Client: The target is holo-[acyl-carrier-protein] synthase from Gammaproteobacteria: MIHGIGTDIVDIRRIQSAVDQFGDRFPARILGQNELTQYGLLSNSGKARFLAKRFSLKEAAAKALGTGFRNGVILKNFNLSHDELGKPLLRLSGKAREIAQANGVNESHVSLSDEKNYTVAYVIMTT

The starting minibinder is: SKKTIEEDPEKQKEFEEILEILRTMPPGDGNASISEFIVEELAKFGPEEEVVEKTEKVVEEYYREGGFTEEDYKEAKELIEKMKQ

Predicted starting complex, target first:
């Protein structure tokens, strides 16, 4: 059964502008520690794209959960990883995990796509 | 630590650049966390009446264009009130 669906689209150029203006404070708002390590290894243009993908995914996930970023749910509660074949996987932590468990959500399905200037994420949470 | 924005040309330039990011940010749900972060950064420029007035104006314009959710708008207004100390 579908608990919820979320999608989000992000203009990578706006992310680049924020990175240029705010330096490391901006990604630190969005990314967890493991993601920050990966981020630090990338070129400047790669940083903006990486960040935009994580941002769109986390926004989409909060919509799929049904909470947005309210009641203690924060961007860092949503973490993207990949399996050995490169399939994106979403892991929840903190308040987001608590809410998902309380609603019987046992799987999250994610897909990401991008173009030169835009990235989009889809998240489906199932019970 | 006590320089006003008018007494520090570098702070004035930085403040105006951050305002322009918000002013040009497209409306939409996906930008809500970015716009809130930007308002938090603007609030650090202090309590000067010019800073508060310019920040309020851009926040109101962004809200009018559909850029904030109602909750995000309320939070942005709370940050602006805190700017005034």
């Amino acid at each position: 059964m579908i608990h919820g669906i979320g999608t989000d689209i992000v203009d990578i150029r706006r992310i680049q502008s924020a990175v240029d203006q705010f330096g490391d404070r901006f990604p630190a708002r969005i990314l967890g520690q493991n993601e920050l390590t990966q981020y630090g290894l990338l070129s400047n243009s790669g940083k903006a794209r990486f960040l935009a993908k994580r941002f769109s995914l986390k926004e989409a996930a909060a919509k799929a959960l049904g909470t947005g970023f309210r009641n203690g749910v924060i961007l860092k509660n949503f973490n993207l990883s990949h399996d050995e074949l490169g399939k994106p996987l979403l892991r929840l932590s903190g308040k987001a995990r608590e809410i998902a468990q309380a609603n019987g959500v046992n799987e999250s399905h994610v897909s990401l796509s991008d173009e030169k200037n835009y990235t989009v994420a889809y998240v489906i949470m199932t019970t | 630590s006590k320089k006003t924005i008018e007494e520090d040309p570098e702070k004035q330039k930085e403040f105006e650049e951050i305002l322009e990011i918000l002013r040009t940010m497209p409306p939409g749900d996906g930008n809500a966390s970015i716009s809130e972060f930007i308002v938090e950064e603007l609030a650090k420029f202090g309590p000067e009446e010019e800073v508060v007035e310019k920040t309020e104006k851009v926040v109101e314009e962004y809200y009018r264009e559909g850029g904030f959710t109602e909750e995000d708008y309320k939070e942005a207004k709370e940050l602006i009130e805190k700017m005034k100390q």

Consultant: Every structure and outcome here is a prediction, with no measured affinity behind it.

Client: The first trial is E40Y, in binder helix 2. The starting design has no reliable pose, so E40 has no known partner. Would binding suffer?

Consultant: Yes, predicted binding suffers. The pose stays uncertain, so contacts cannot say why.

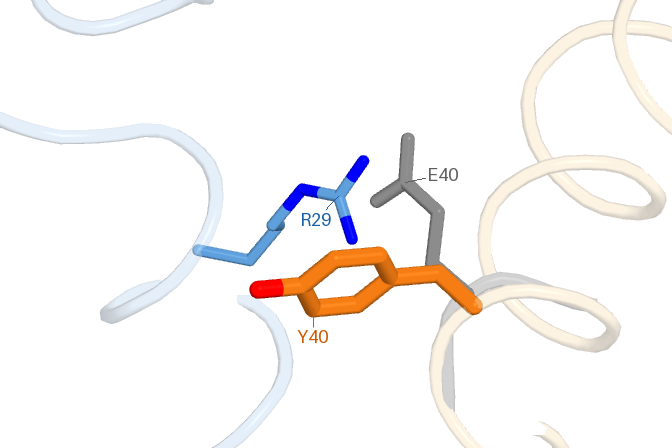
E40Y near target R29, with the old binder overlaid on the new pose; old side chains are gray, new ones orange and target residues blue. Dashes in these pictures mark polar contacts in a single prediction; the text goes by what most predictions agree on, which may be fewer bonds.

Client: Would F37I and K44N in helix 2, plus E71L in helix 4, be a gain or a loss? None has defined contacts yet.

Consultant: A predicted loss. The binder still finds no dependable placement, and no single mutation can be blamed.

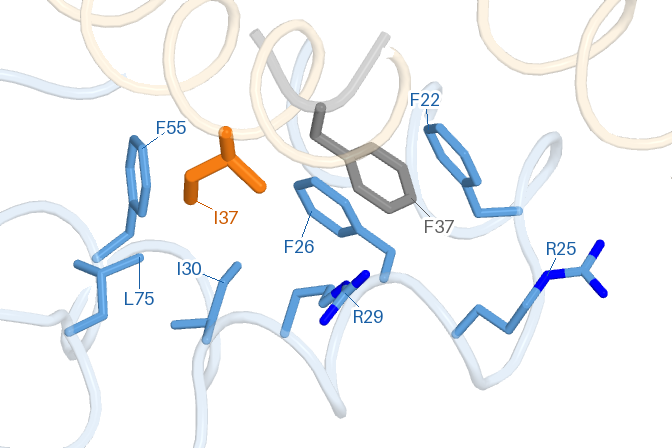
F37I amid target F22, R25, F26, R29 and F55.

Client: What happens to affinity with F37Y alone, from the same unsettled start?

Consultant: Predicted affinity falls. Tyrosine adds a hydroxyl to the ring, but without a trustworthy pose the cause is unclear.

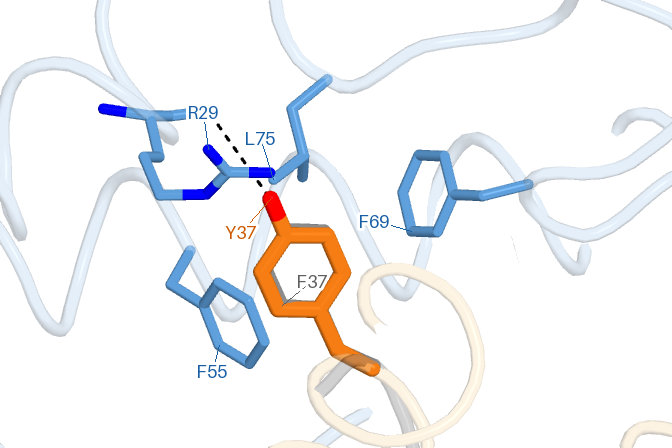
F37Y near target R29, F55, F69 and L75, with the old binder overlaid on the new pose.

Client: G30, early in helix 2, also has no established contacts. Does G30S make a better or a worse binder?

Consultant: A better one, by prediction, and it becomes the incumbent. A pose emerges, with S30 lightly brushing target F55 and the strand residues D8, I9 and V10. Replacing flexible glycine may steady the start of the helix.

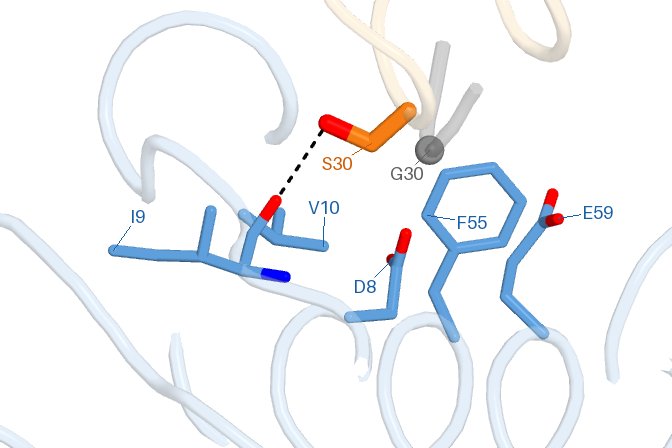
G30S with target D8, I9, V10, F55 and E59.

Client: In helix 2, S33 rests against target F55 and hydrogen-bonds to target E59. Judge S33T: does binding drop?

Consultant: No, predicted binding climbs sharply, and the incumbent now carries G30S and S33T. Threonine keeps both contacts, while binder N31 gains a hydrogen bond to target R14 and binder I34 settles against that arginine. The added methyl probably seats the helix more snugly while preserving the hydroxyl.

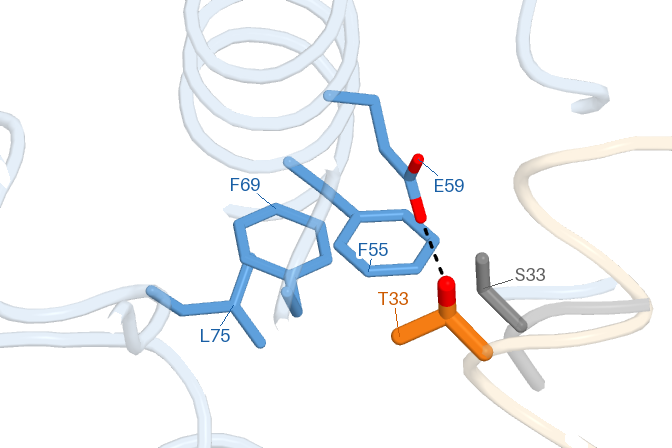
S33T with target F55, E59, F69 and L75.

Client: E41, further along that helix, lies against target F22 and forms a salt bridge with target R25. Should E41S be avoided?

Consultant: Yes, predicted binding drops steeply, and the pose becomes unreliable. Short, uncharged serine presumably can neither cover the ring nor pair with the arginine.

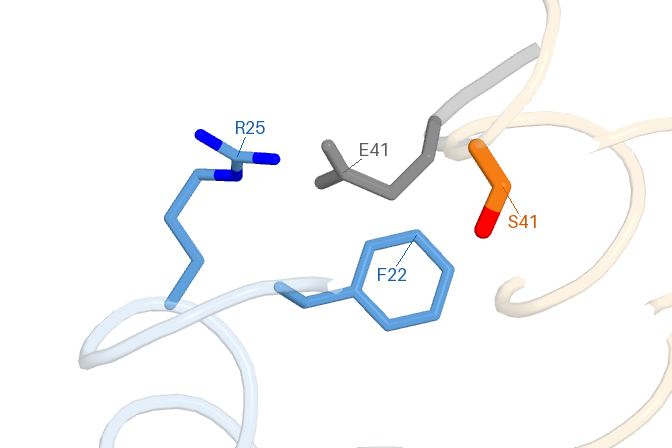
E41S with target F22 and R25, the variant overlaid on the earlier pose.

Client: E36, also in helix 2, makes no lasting contact with the target. Would binding suffer with E36I?

Consultant: No, it is expected to hold about steady, so the incumbent stays. Isoleucine only grazes target R29, which suggests a peripheral position.

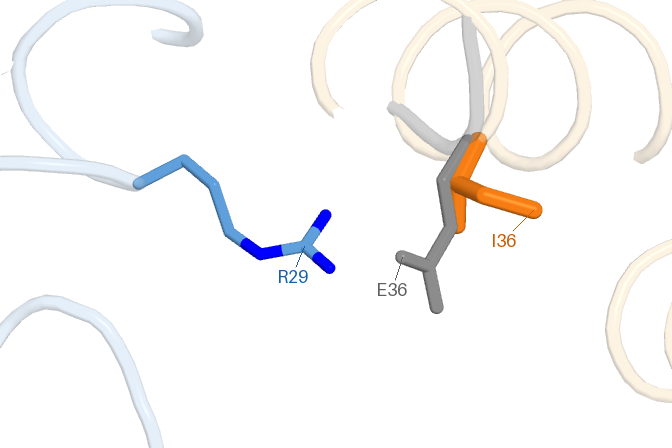
E36I beside target R29.

Client: I21, in helix 1, leans on target Q21. Would I21Y be a gain or a loss?

Consultant: A predicted loss, despite new contacts. Tyrosine meets target Q21 and F22 and hydrogen-bonds to S17 and the A18 backbone. Binder E14 also pairs with target R25, and binder N31 presses on target R14. However, binder I18, M25 and D29 lose their packing against target Q21, R14 and K63, respectively. The bulky ring may shift the binder out of its fit.

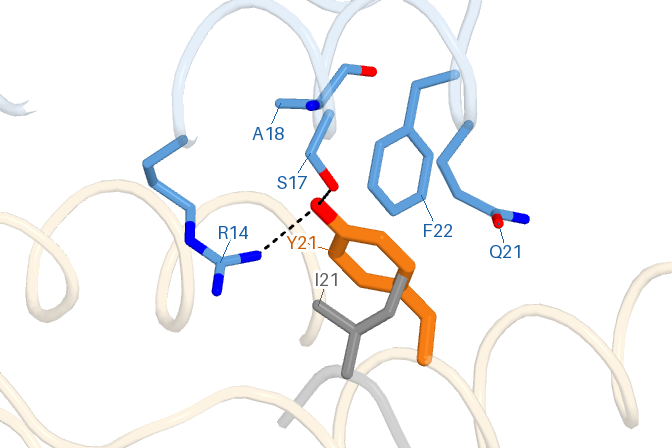
I21Y with target R14, S17, A18, Q21 and F22.

Client: Loop residues M25 and P26 both lie against target R14, and D72 in helix 4 forms a salt bridge with target R70. What happens to affinity with M25Q, P26E and D72E?

Consultant: Predicted affinity falls sharply. Q25 and E26 hardly reach target R14, and E72 has no stable partner. Binder S30 gains a hydrogen bond to the target I9 backbone, but binder I18 and I34 slip off target Q21 and R14. Lost packing and the broken salt bridge could both contribute; this trial cannot separate them.

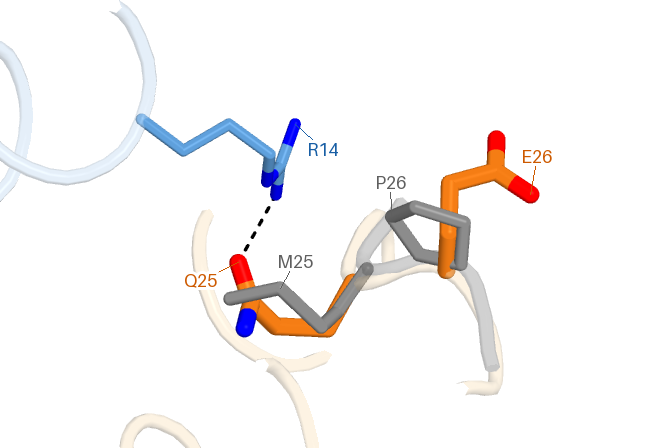
P26E and M25Q beside target R14.

Client: In helix 2, S30 sits against target F55 and I38 against target F22, while D72 pairs with target R70. Do S30R, I38L and D72S make a better or a worse binder?

Consultant: A much worse one, as modelled, with no dependable pose. Arginine may crowd the space by F55, leucine changes the shape facing F22, and serine removes a charge. Any of these could be responsible.

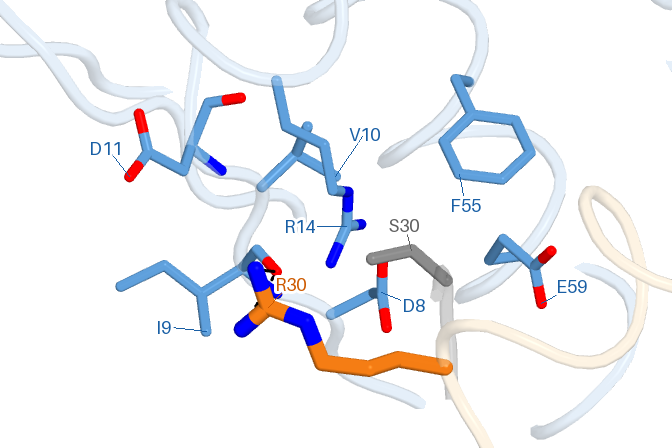
S30R with target D8, I9, V10, D11, R14, F55 and E59.

Client: Judge P26E alone, replacing the proline that rests on target R14: does binding drop?

Consultant: Yes, predicted binding drops heavily, so this mutation is damaging even without its earlier companions. Glutamate only skims target R14, and binder N31 loses its hydrogen bond there, although binder E14 gains a salt bridge with target R25. An opposite charge apparently cannot replace proline's shape and rigidity.

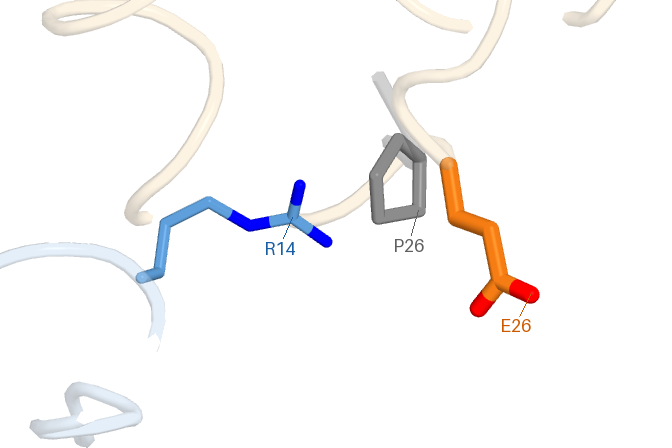
P26E beside target R14.

Client: E40 forms a salt bridge with target R29, and D72 and E75 in helix 4 do so with target R70. Should the combination E40K, D72E and E75R be avoided?

Consultant: Yes, computed binding falls a long way, and the placement becomes uncertain. Turning acids into bases opposite arginines probably causes repulsion, though the mutations' separate shares are unknown.

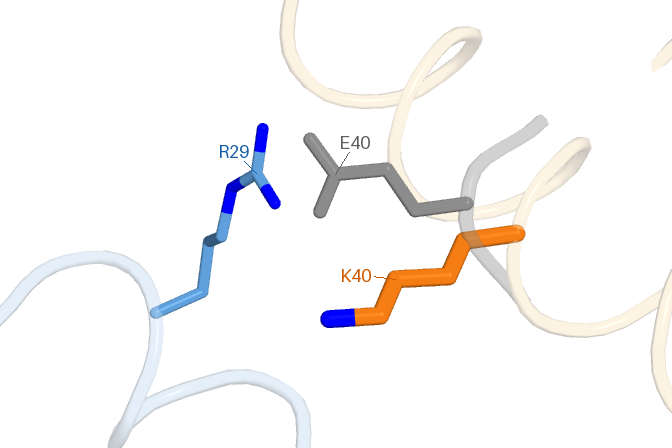
E40K beside target R29.

Client: E14 in helix 1 grazes target Q21 and R25. In helix 2, E40 pairs with target R29, and K44 sits near the like-charged target R25. Would binding suffer with E14R, E40D and K44R?

Consultant: No, predicted binding improves, and all three enter the incumbent. The binder's new R14 hydrogen-bonds to target Q21 through both that residue's side chain and its backbone. D40 keeps the salt bridge, and R44 lies against target R25 despite their shared charge. Binder N31 gains packing with target R14, while binder I18 loses it with target Q21. The new hydrogen bonds and packing plausibly help, but no mutation earns the credit alone.

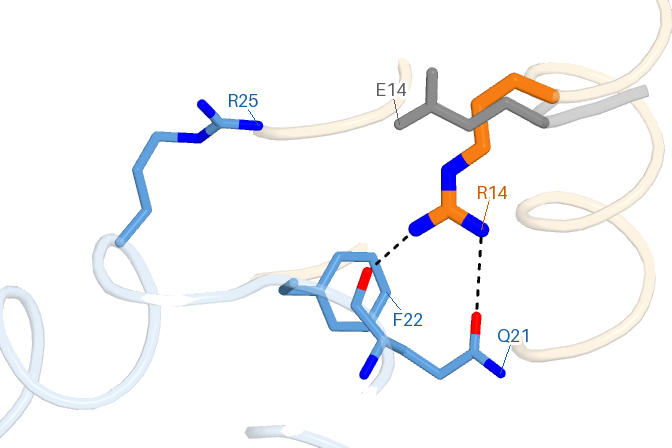
E14R with target Q21, F22 and R25.

Client: D29, at the start of helix 2, nestles against target K63 in a salt bridge, but is also near the acidic target D8. Would D29L be a gain or a loss?

Consultant: A large predicted loss. Leucine holds no steady contact. Binder S30 and T69 lose their hydrogen bonds to target D8 and R70, and binder N31 loses its packing with target R14. The pairing with lysine seems to outweigh any repulsion from D8.

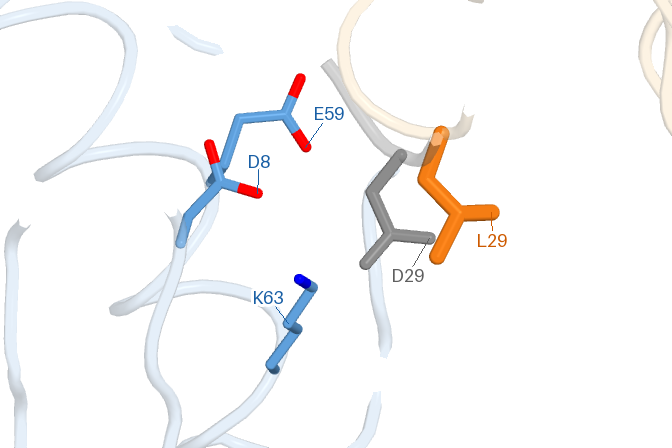
D29L with target D8, E59 and K63.

Client: What happens to affinity when P26T replaces the loop proline lying against target R14?

Consultant: Predicted affinity falls steeply. Threonine makes no lasting contact, binder S30 loses its hold on target D8 and F55, and binder D29 moves away from D8. Since glutamate also fares badly here, proline probably both covers the arginine and shapes the approach to helix 2.

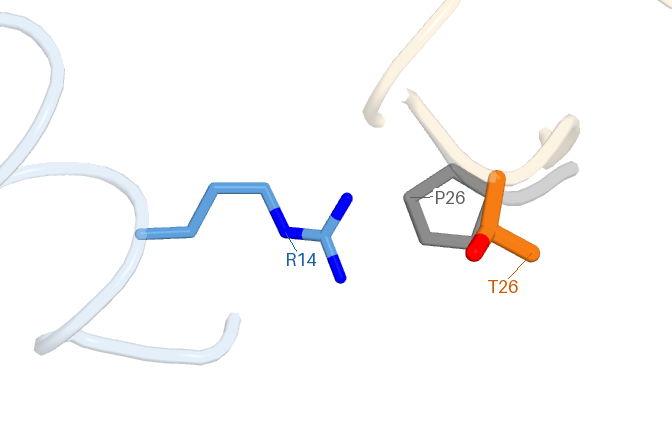
P26T beside target R14.

Client: E71, in helix 4, rests against target R70. Does E71D make a better or a worse binder?

Consultant: Neither; the prediction stays comparable, and the incumbent stands. Aspartate still lies against R70, though binder T69 loses its hydrogen bond to it. Either acid appears to suit this spot.

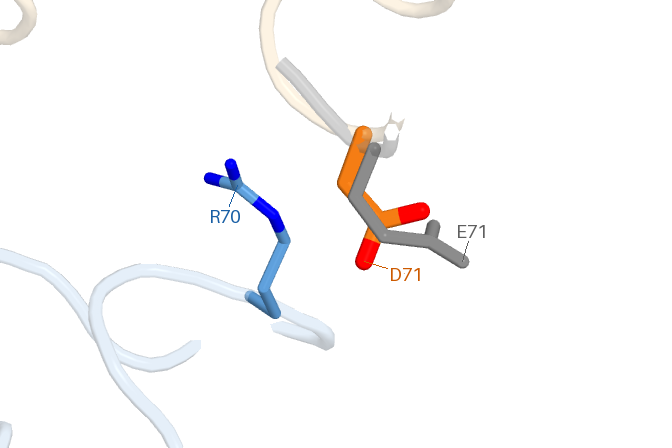
E71D beside target R70.

Client: Which design is best overall?

Consultant: The one carrying E14R, G30S, S33T, E40D and K44R. It is predicted to bind far better than the start, with a confidently modelled interface: SKKTIEEDPEKQKRFEEILEILRTMPPGDSNATISEFIVDELARFGPEEEVVEKTEKVVEEYYREGGFTEEDYKEAKELIEKMKQ

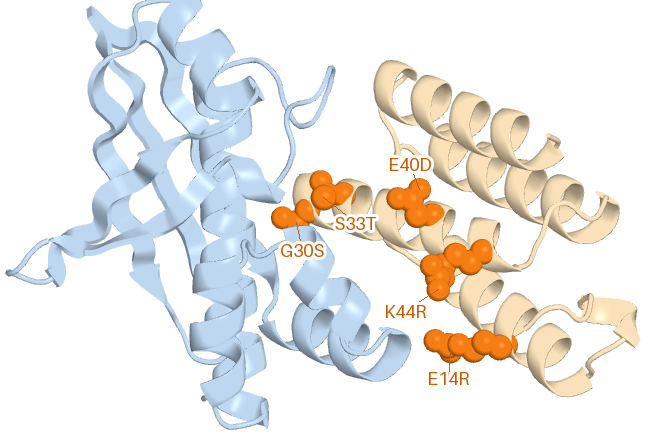
The final complex, with the target pale blue, the binder pale orange and side chains that differ from the start as orange spheres.

Client: What does this target want from a binder?

Consultant: The predictions favor a helix 2 that lays nonpolar side chains on the target's aromatic patch: I34 on F26 and F55, F37 on F22 and F26, and I38 on F22. Small hydroxyl-bearing residues suit the same face, with S30 bonding to target D8, and T33 bonding to target E59 while touching F55 and F69.

Around that core, they favor acids facing the target's basic residues: D29 for K63, D40 for R29, E41 for R25 and D72 for R70. Binder P26 and N31 hold target R14. Binder I21 and R14 meet target Q21, though the arginines at binder positions 14 and 44 are supported only together with E40D.

Binder position 36 tolerates isoleucine, and 71 takes either acid. The predictions argue against replacing P26, removing the charge from D29 or E41, or putting a bulky ring at 21. Less certainly, because the evidence comes from combined mutations, they also disfavor arginine at 30 and positive charges facing target R29 and R70.